An exposed β-strand edge poses a particular chemical problem: its backbone offers hydrogen bonds in a fixed geometry, while the side chains around it mix hydrocarbon with charge. Here that edge belongs to the NAD-binding domain of a Flavobacteriaceae 3-hydroxyacyl-CoA dehydrogenase. A 64-residue minibinder lays its first strand along it and sets two helices against the neighbouring surface.

Target sequence: MKIKKVTVFGTGNFGARVAFHTAFNRIDVTVYDRDYSLLEEARTKFREFADIYVKDFGATQEEVETALANIAYSMDITEAAGNADLIIEALPEDLSVKKNFYTELQKTAPKDAIFASTSAGLDPVELSEASGRVDKFVNFHFPVDMDPAGTSEIICLPTIDSTIVDTITQFAEELEMQVIVRKMEQQD

Starting binder: GKRDTVEIHVRDVLGQRVEETFTATAAPEDVPRVMAELRAEARARIDELTGGPEMRRRLWAARR

Modelled complex:
């Protein structure tokens, strides 16, 4: 499957960076946050990232305006998750917050959608179980500094379908990133 | 005990045709160190191929 539609849940600095870079690479992005003021803050972050891309990364003004136009906004989980090929979860680093989110997400996300958490500190096994989608879940870390040809990291559990790993790897490469894959093994 | 496989693919870096894969296995307690080592190795290789961060930005801009 090819990833054409990405939804990012959470518009903190990291979620917003992921969303903008994805949109800059001509992939349709929806961002979700729980209220209007957070989404308005996200609009400001996206303009700041656009300015950085022009100043520091050689982007043209036309390229960044196209990226901004590729970003849609939603406060509704059902609306945001609908039609997504990849759902990136960038919510606060709290397992109960993430678990509550996945419970609602499971009610409405497309059955073929890949779930990815950006969590740096939570146990990937617990996150995968909380997602309710262990065969299509990855921990997926983006480069923090948005460095071109930066390295993304994918953590996969033994339960994952190998075609999902290939799909996410191709997505990261479309974003001009290199990929480290950690494949977790079962007890031997 | 459990052993994780960690691999990194360095491919087609900003117009440079390359196909390199680095692989290691590690017990879970060693994975953070091993991933950091592989990340540093990949960064060094990317810097070598692209001429460093500033040239990398120029190559990235030129590819668009």
């Amino acid at each position: 499957m090819k990833i054409k539609k990405v939804t990012v849940f959470g518009t903190g600095n990291f979620g917003a960076r992921v969303a903008f870079h994805t949109a800059f690479n001509r992939i349709d992005v929806t961002v979700y946050d729980r209220d209007y003021s957070l989404l308005e803050e996200a609009r400001t972050k996206f303009r700041e990232f656009a300015d950085i891309y022009v100043k520091d990364f050689g982007a043209t003004q036309e390229e960044v305006e196209t990226a901004l136009a590729n970003i849609a906004y939603s406060m509704d989980i059902t609306e945001a998750a609908g039609n997504a090929d990849l759902i990136i979860e960038a919510l606060p680093e709290d397992l109960s917050v993430k678990k509550n989110f996945y419970t609602e997400l499971q009610k409405t996300a497309p059955k073929d959608a890949i779930f990815a958490s950006t969590s740096a500190g939570l146990d990937p096994v617990e996150l995968s179980e909380a997602s309710g989608r262990v065969d299509k879940f990855v921990n997926f870390h983006f480069p923090v500094d948005m460095d071109p040809a930066g390295t993304s990291e994918i953590i996969c559990l033994p339960t994952i379908d190998s075609t999902i790993v290939d799909t996410i790897t191709q997505f990261a490469e479309e974003l001009e990133m290199q990929v480290i894959v950690r494949k977790m093994e079962q007890q031997d | 005990g459990k052993r994780d496989t960690v691999e990194i693919h360095v491919r087609d870096v900003l117009g440079q045709r390359v196909e390199e894969t680095f692989t290691a296995t590690a017990a879970p307690e060693d994975v953070p160190r091993v991933m950091a080592e592989l990340r540093a190795e990949a960064r060094a290789r990317i810097d070598e191929l692209t001429g460093g961060p500033e040239m990398r930005r120029r190559l990235w801009a030129a590819r668009r």

All structures and binding effects described here are computed predictions, not measurements. Each round alters the incumbent, the best design so far, and is judged against it.

## Round 1: positions 3 and 57

We begin with R3->W + R57->E. Binder R3, on the first strand, grazes target E185; R57, on the second helix, rests against target F57. Through these changes, predicted affinity holds about steady, and the starting design remains the incumbent.

W3 gains contacts with target Q186, Q187 and D188, while E57 finds no lasting partner. A gain and a loss may cancel.

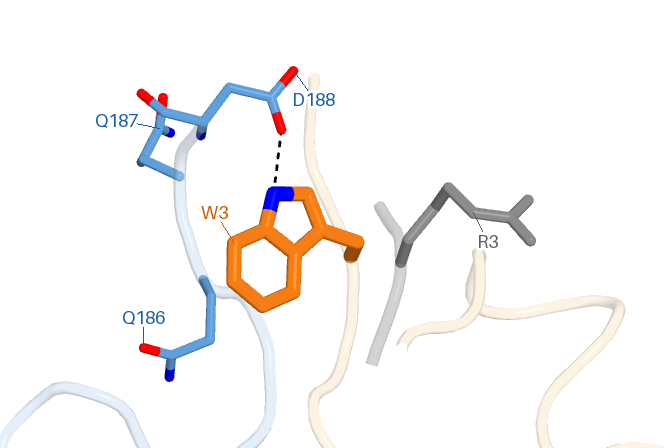
R3->W beside target Q186, Q187 and D188, with the old side chain gray, the new one orange and target residues blue. Here and below, any dashes link polar atoms that lie close in one sampled model; only those that persist from model to model count as bonds in the text.

## Round 2: positions 10 and 43

Next comes V10->M + R43->H. Strand residue V10 brushes target Q178, and R43, on the first helix, brushes target D147. The predicted interaction benefits greatly, and this variant becomes the incumbent.

M10 still only skims Q178, and H43 skims target T151. Elsewhere, binder D12 gains a backbone hydrogen bond to Q178, and binder L14 meets target P148. The changed residues' own contacts do not explain so large a gain.

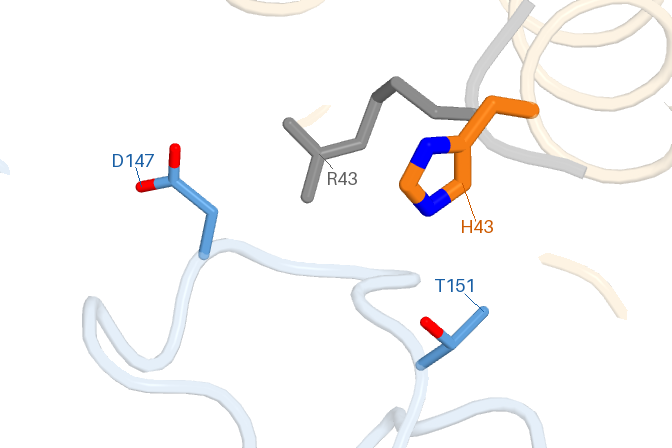
R43->H with target D147 and T151.

## Round 3: positions 11, 46 and 57

Consider R11->Q + I46->R + R57->G. R11 forms a salt bridge with target E173, first-helix I46 lies lightly against target A149 and Q178, and R57 now contacts target F57, P148 and D147. Carrying these changes, the binder is expected to attach far less firmly.

No reliable bound arrangement emerges. Two salt-bridging side chains are gone and glycine tends to loosen helices, but the blame cannot be apportioned.

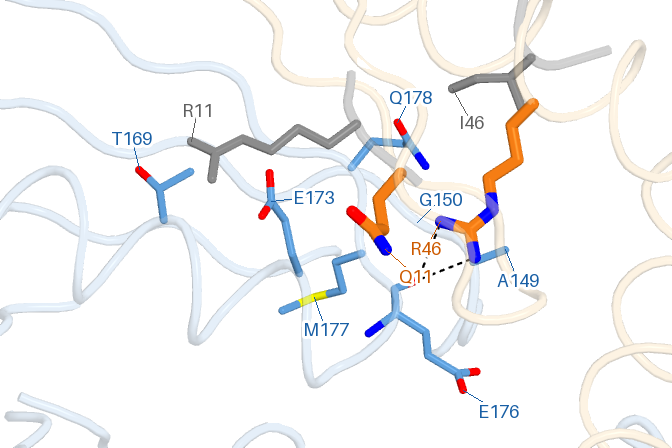
I46->R + R11->Q near target A149, E173 and Q178.

## Round 4: positions 39 and 64

The changes are R39->Y + R64->I. First-helix R39 pairs with target E153 and leans on I180. Terminal R64 lies against target F24, pairs with E63 and hydrogen-bonds to the backbone of F57 and G58. With both changes in place, predicted binding falls sharply.

The variant cannot be placed with confidence. Neither replacement is positive, so two separate acidic sites probably lose their partners together.

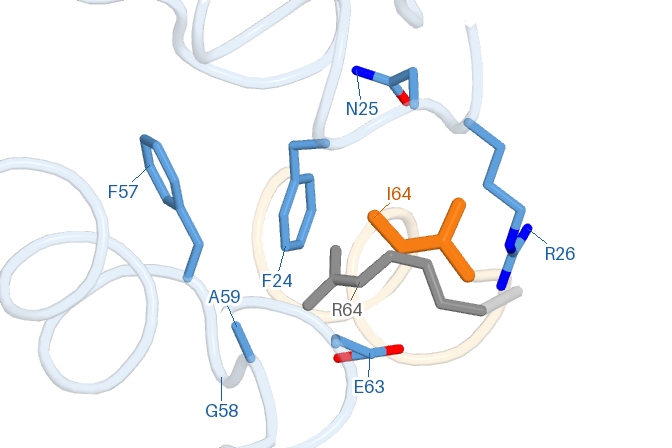
R64->I, overlaid on the earlier pose, near target F24, F57, G58 and E63.

## Round 5: positions 63 and 64

R63->Y + R64->V replaces both of the binder's last arginines, which pair with target E176 and E63 respectively. With these changes, modelled binding weakens greatly.

Again the bound position is uncertain. Lost charge pairing is a plausible cause, and valine cannot donate arginine's side-chain hydrogen bonds.

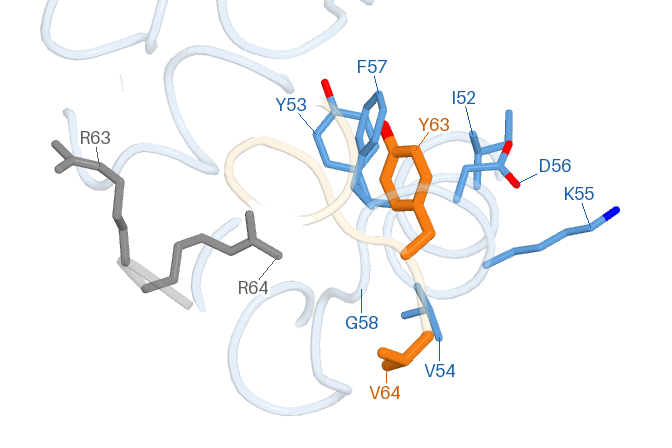
R64->V + R63->Y, overlaid on the earlier pose, near target Y53, D56, F57 and G58.

## Round 6: positions 12 and 39

Now take D12->N + R39->M. Binder D12 sits near the like-charged target E176 and makes a backbone hydrogen bond to Q178; R39 bridges to target E153. The predicted effect on the binder's hold: looser.

N12 keeps no stable contact. M39 still touches target E153 and I180, but without a salt bridge. Any relief from repulsion seems outweighed by the lost polar interactions.

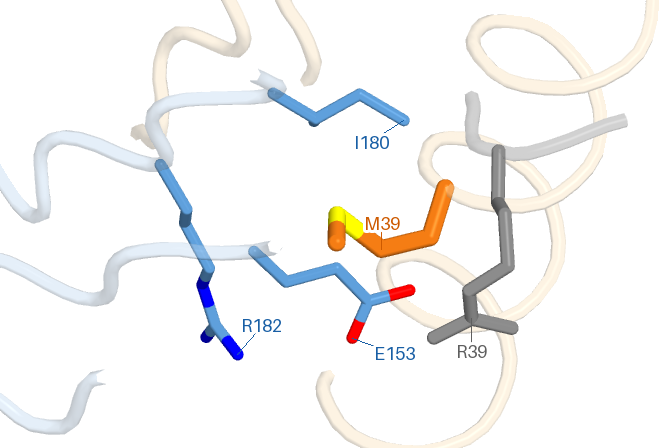
R39->M with target E153, I180 and R182, the old binder overlaid on the new pose.

## Round 7: positions 6 and 64

In V6->P + R64->W, strand residue V6 starts in light contact with target I180, V181 and R182, and R64 holds its network around target E63. Through this modification, predicted affinity falls.

The binder shifts, leaving P6 grazing target E185. W64 meets target F24, N25 and E176 but lacks arginine's polar bonds. Proline has no backbone NH and suits strands poorly, so either change could be responsible.

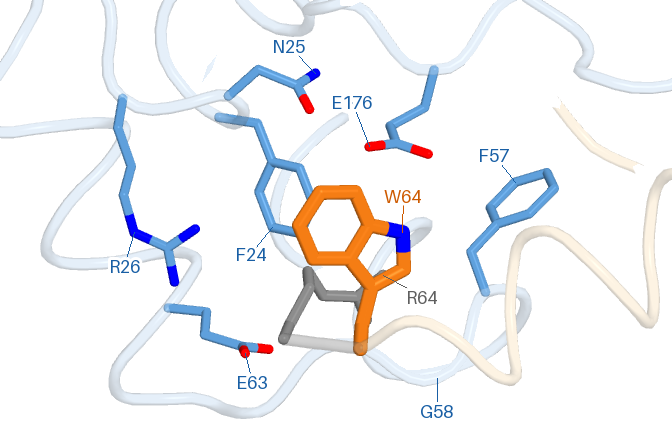
R64->W among target F24, N25, E63 and E176.

## Round 8: positions 2, 14 and 57

Here the changes are K2->N + L14->V + R57->L. K2 lies along target Q186 and Q187, loop residue L14 covers target P148, A149 and E176, and R57 pairs with target D147. The computed interaction suffers badly.

N2 hardly reaches Q187, V14 loses steady contact, and L57 keeps target F57 and P148 but not the salt bridge. Shortening three side chains probably adds up several losses.

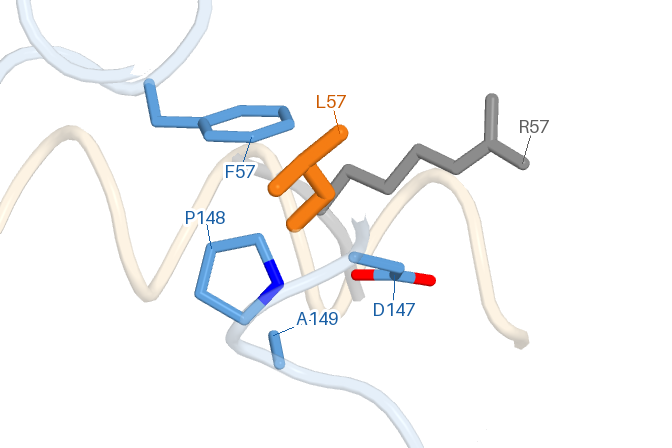
R57->L with target F57, D147 and P148, the old binder overlaid on the new pose.

## Round 9: positions 2, 8 and 63

Consider K2->G + I8->K + R63->E. K2 contacts target Q186 and Q187, I8 nestles against target V179 and I180, and R63 pairs with target E176. Carrying these changes, the binder is predicted to attach much less firmly.

There is no trustworthy pose to inspect. Chemistry suggests two problems: lysine brings charge to a hydrophobic contact, and glutamate puts an acid near E176.

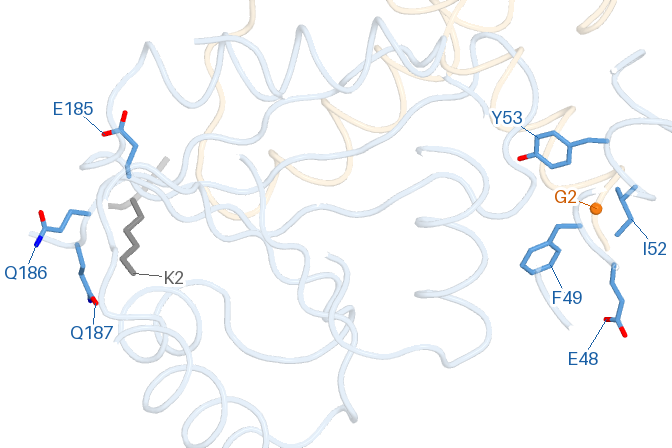
K2->G, overlaid on the earlier pose, near target E185, Q186 and Q187.

## Round 10: positions 11 and 46

R11->Q + I46->A revisits the arginine paired with target E173 and the isoleucine skimming target A149 and Q178. With these in place, predicted binding falls steeply.

Q11 only grazes Q178, A46 has no steady partner, and binder I8 leaves target V179 and I180. The lost salt bridge may contribute, but neither this round nor round 3 separates it from a change at position 46.

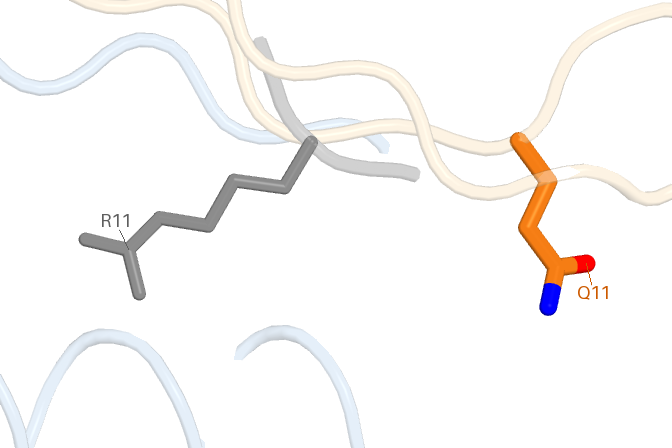
R11->Q, the old binder overlaid on the new pose, with no target residue near enough to draw.

## Round 11: positions 35, 60 and 61

Next is M35->K + W60->E + A61->Q. First-helix M35 touches target E153 and I180. On the second helix, W60 sits among target H21, F24, F57, P148 and E176, while A61 brushes F57 and G58. With these changes, modelled binding weakens severely.

The binder shifts, and although K35 gains a salt bridge to E153, neither E60 nor Q61 holds a contact. Exchanging a broad indole for a carboxylate in a largely aromatic site is the likeliest cause, though it is not tested alone.

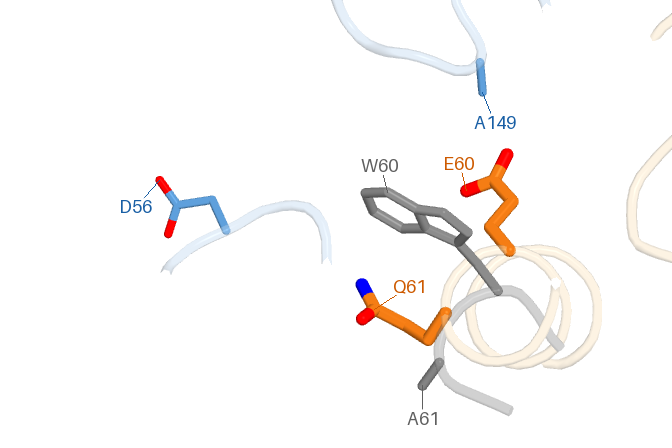
W60->E + A61->Q with target D56 and A149, the old binder overlaid on the new pose.

## Round 12: positions 2, 4 and 43

Now take K2->Y + D4->L + H43->R. K2 touches target Q186 and Q187; D4 pairs with target R182, touches M184 and hydrogen-bonds to the E185 backbone; H43 skims target T151. The predicted effect on the binder's hold: tighter. This variant becomes the incumbent.

In a shifted pose, Y2 and L4 both rest on target M184, and Y2 also on Q186. The restored R43 bridges to target E153 and contacts T151 and I180. Binder G1 and R3 gain backbone hydrogen bonds with target Q187 and E185. Longer strand pairing and nonpolar cover for the methionine may together outweigh the losses, which include the salt bridges of binder D4 and R11 and the packing of I8.

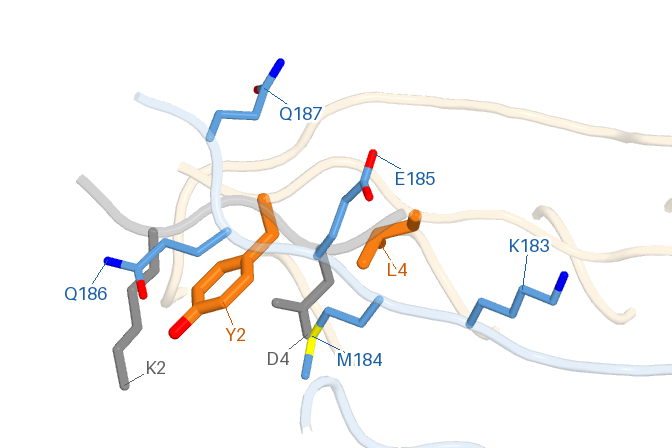
K2->Y + D4->L along target K183 to Q187, the old binder overlaid on the new pose.

## Round 13: positions 9, 43 and 56

The changes are H9->T + R43->M + R56->Y. H9 touches target T169 and E173 and pairs with the V179 backbone, R43 bridges to target E153, and second-helix R56 leans on target Q178. Through these changes, predicted affinity holds roughly steady, so the incumbent stays.

T9 preserves histidine's contacts, M43 keeps target T151 and I180, and Y56 adds target P148. The salt bridge from position 43 appears dispensable, unless the added packing compensates.

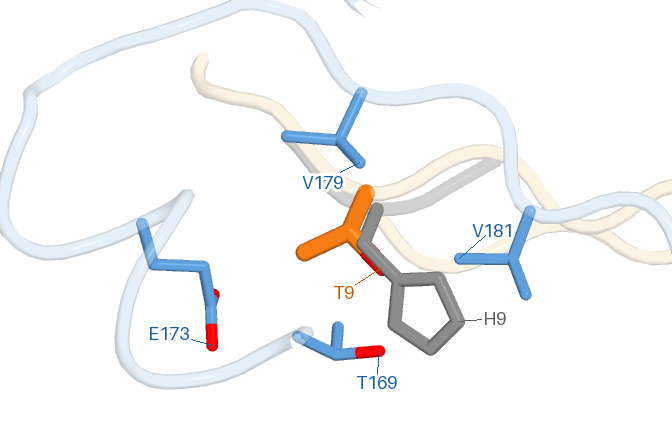
H9->T with target T169, E173, V179 and V181.

## Round 14: positions 9 and 10

H9->Y + M10->V alters strand neighbours: H9 faces target T169 and E173, and M10 now rests on target Q178. The predicted interaction benefits, and both changes are carried forward.

Y9 retains histidine's contacts and adds packing against target V179 and V181, while V10 still meets Q178. The larger ring plausibly covers the valines better, although the return to V10 may also contribute.

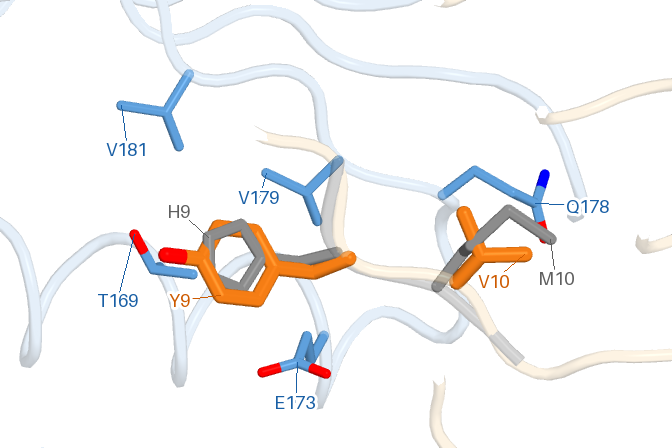
H9->Y + M10->V with target T169, E173, Q178, V179 and V181.

## Round 15: positions 3, 57 and 64

Consider R3->A + R57->I + R64->Y. R3 pairs backbone to backbone with target E185 and touches Q187, R57 bridges to target D147, and R64 engages target F24, G58 and E63. Carrying these changes, the binder is expected to attach less firmly.

A3 keeps both contacts, but I57 merely grazes target A149, and Y64 touches the same neighbours without the hydrogen bond or salt bridge. The cost therefore probably arises at position 57, 64 or both.

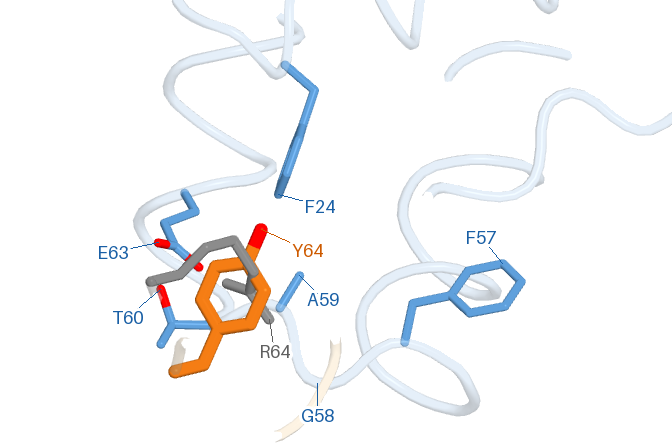
R64->Y with target F24, G58 and E63.

## Round 16: positions 9 and 43

Y9->R + R43->Y exchanges residue types. Y9 covers target T169, E173, V179 and V181; R43 engages target E153 and I180. With the exchange in place, predicted binding stays about level, and the incumbent is kept.

R9 gives up packing on the valines but bridges to E173, while Y43 hydrogen-bonds to E153 and touches target T151 and I180. One kind of contact seems to substitute for another.

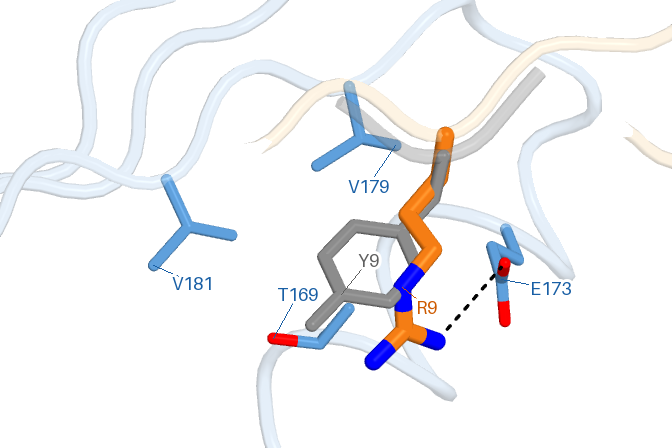
Y9->R with target T169, E173, V179 and V181.

## Round 17: positions 43 and 56

R43->L + R56->I replaces arginines that contact target E153 and I180, and target Q178, respectively. With these changes, modelled binding holds about steady, and the incumbent stands.

L43 retains I180, and I56 touches target A149 and Q178. As in round 13, packing appears able to serve at these positions without a positive charge.

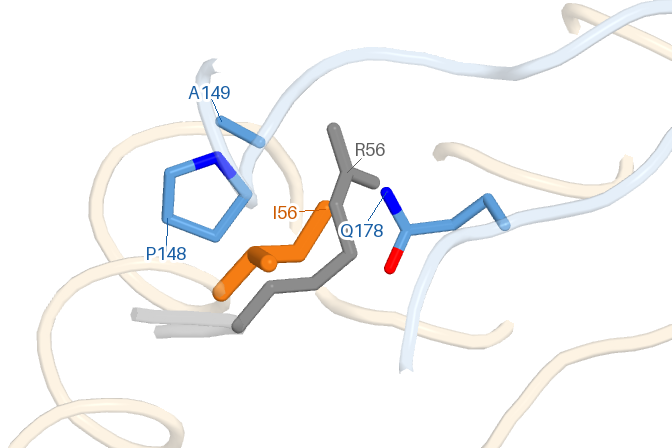
R56->I with target P148, A149 and Q178.

## What this target asks of a binder

The best design is the round 14 variant, predicted to bind far better than the start. It differs by K2->Y + D4->L + H9->Y, both changes from round 2 having reverted.

Final binder: GYRLTVEIYVRDVLGQRVEETFTATAAPEDVPRVMAELRAEARARIDELTGGPEMRRRLWAARR

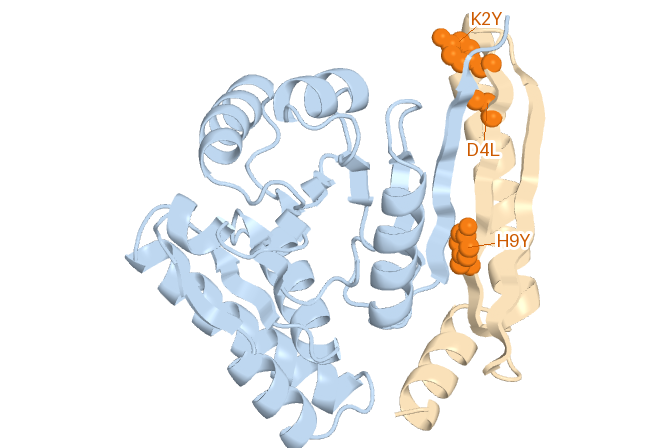
The final complex, target pale blue and binder pale orange, with side chains that differ from the start as orange spheres.

The predictions favor an extended strand pairing, in which binder positions 1, 3, 5, 7 and 9 hydrogen-bond to the target backbone from Q187 to V179. Along it, they favor aromatic or aliphatic side chains at 2 and 4 against target M184, and tyrosine at 9, although arginine there does about as well alongside Y43.

On the binder's helices and tail, they favor tryptophan at 60 against target F24, F57 and P148, and arginines at 39 and 64 facing target E153 and E63. Binder positions 43 and 56 accept varied side chains that keep contact with target I180 and Q178. Evidence for binder R57 is mixed, since one variant lacking it fares about as well.

The predictions disfavor proline within the pairing strand, acids at binder positions 60 and 63, neutral replacements for R39 or R64, and shortening several contacting side chains at once. Because every round combines changes, each of these preferences remains an inference.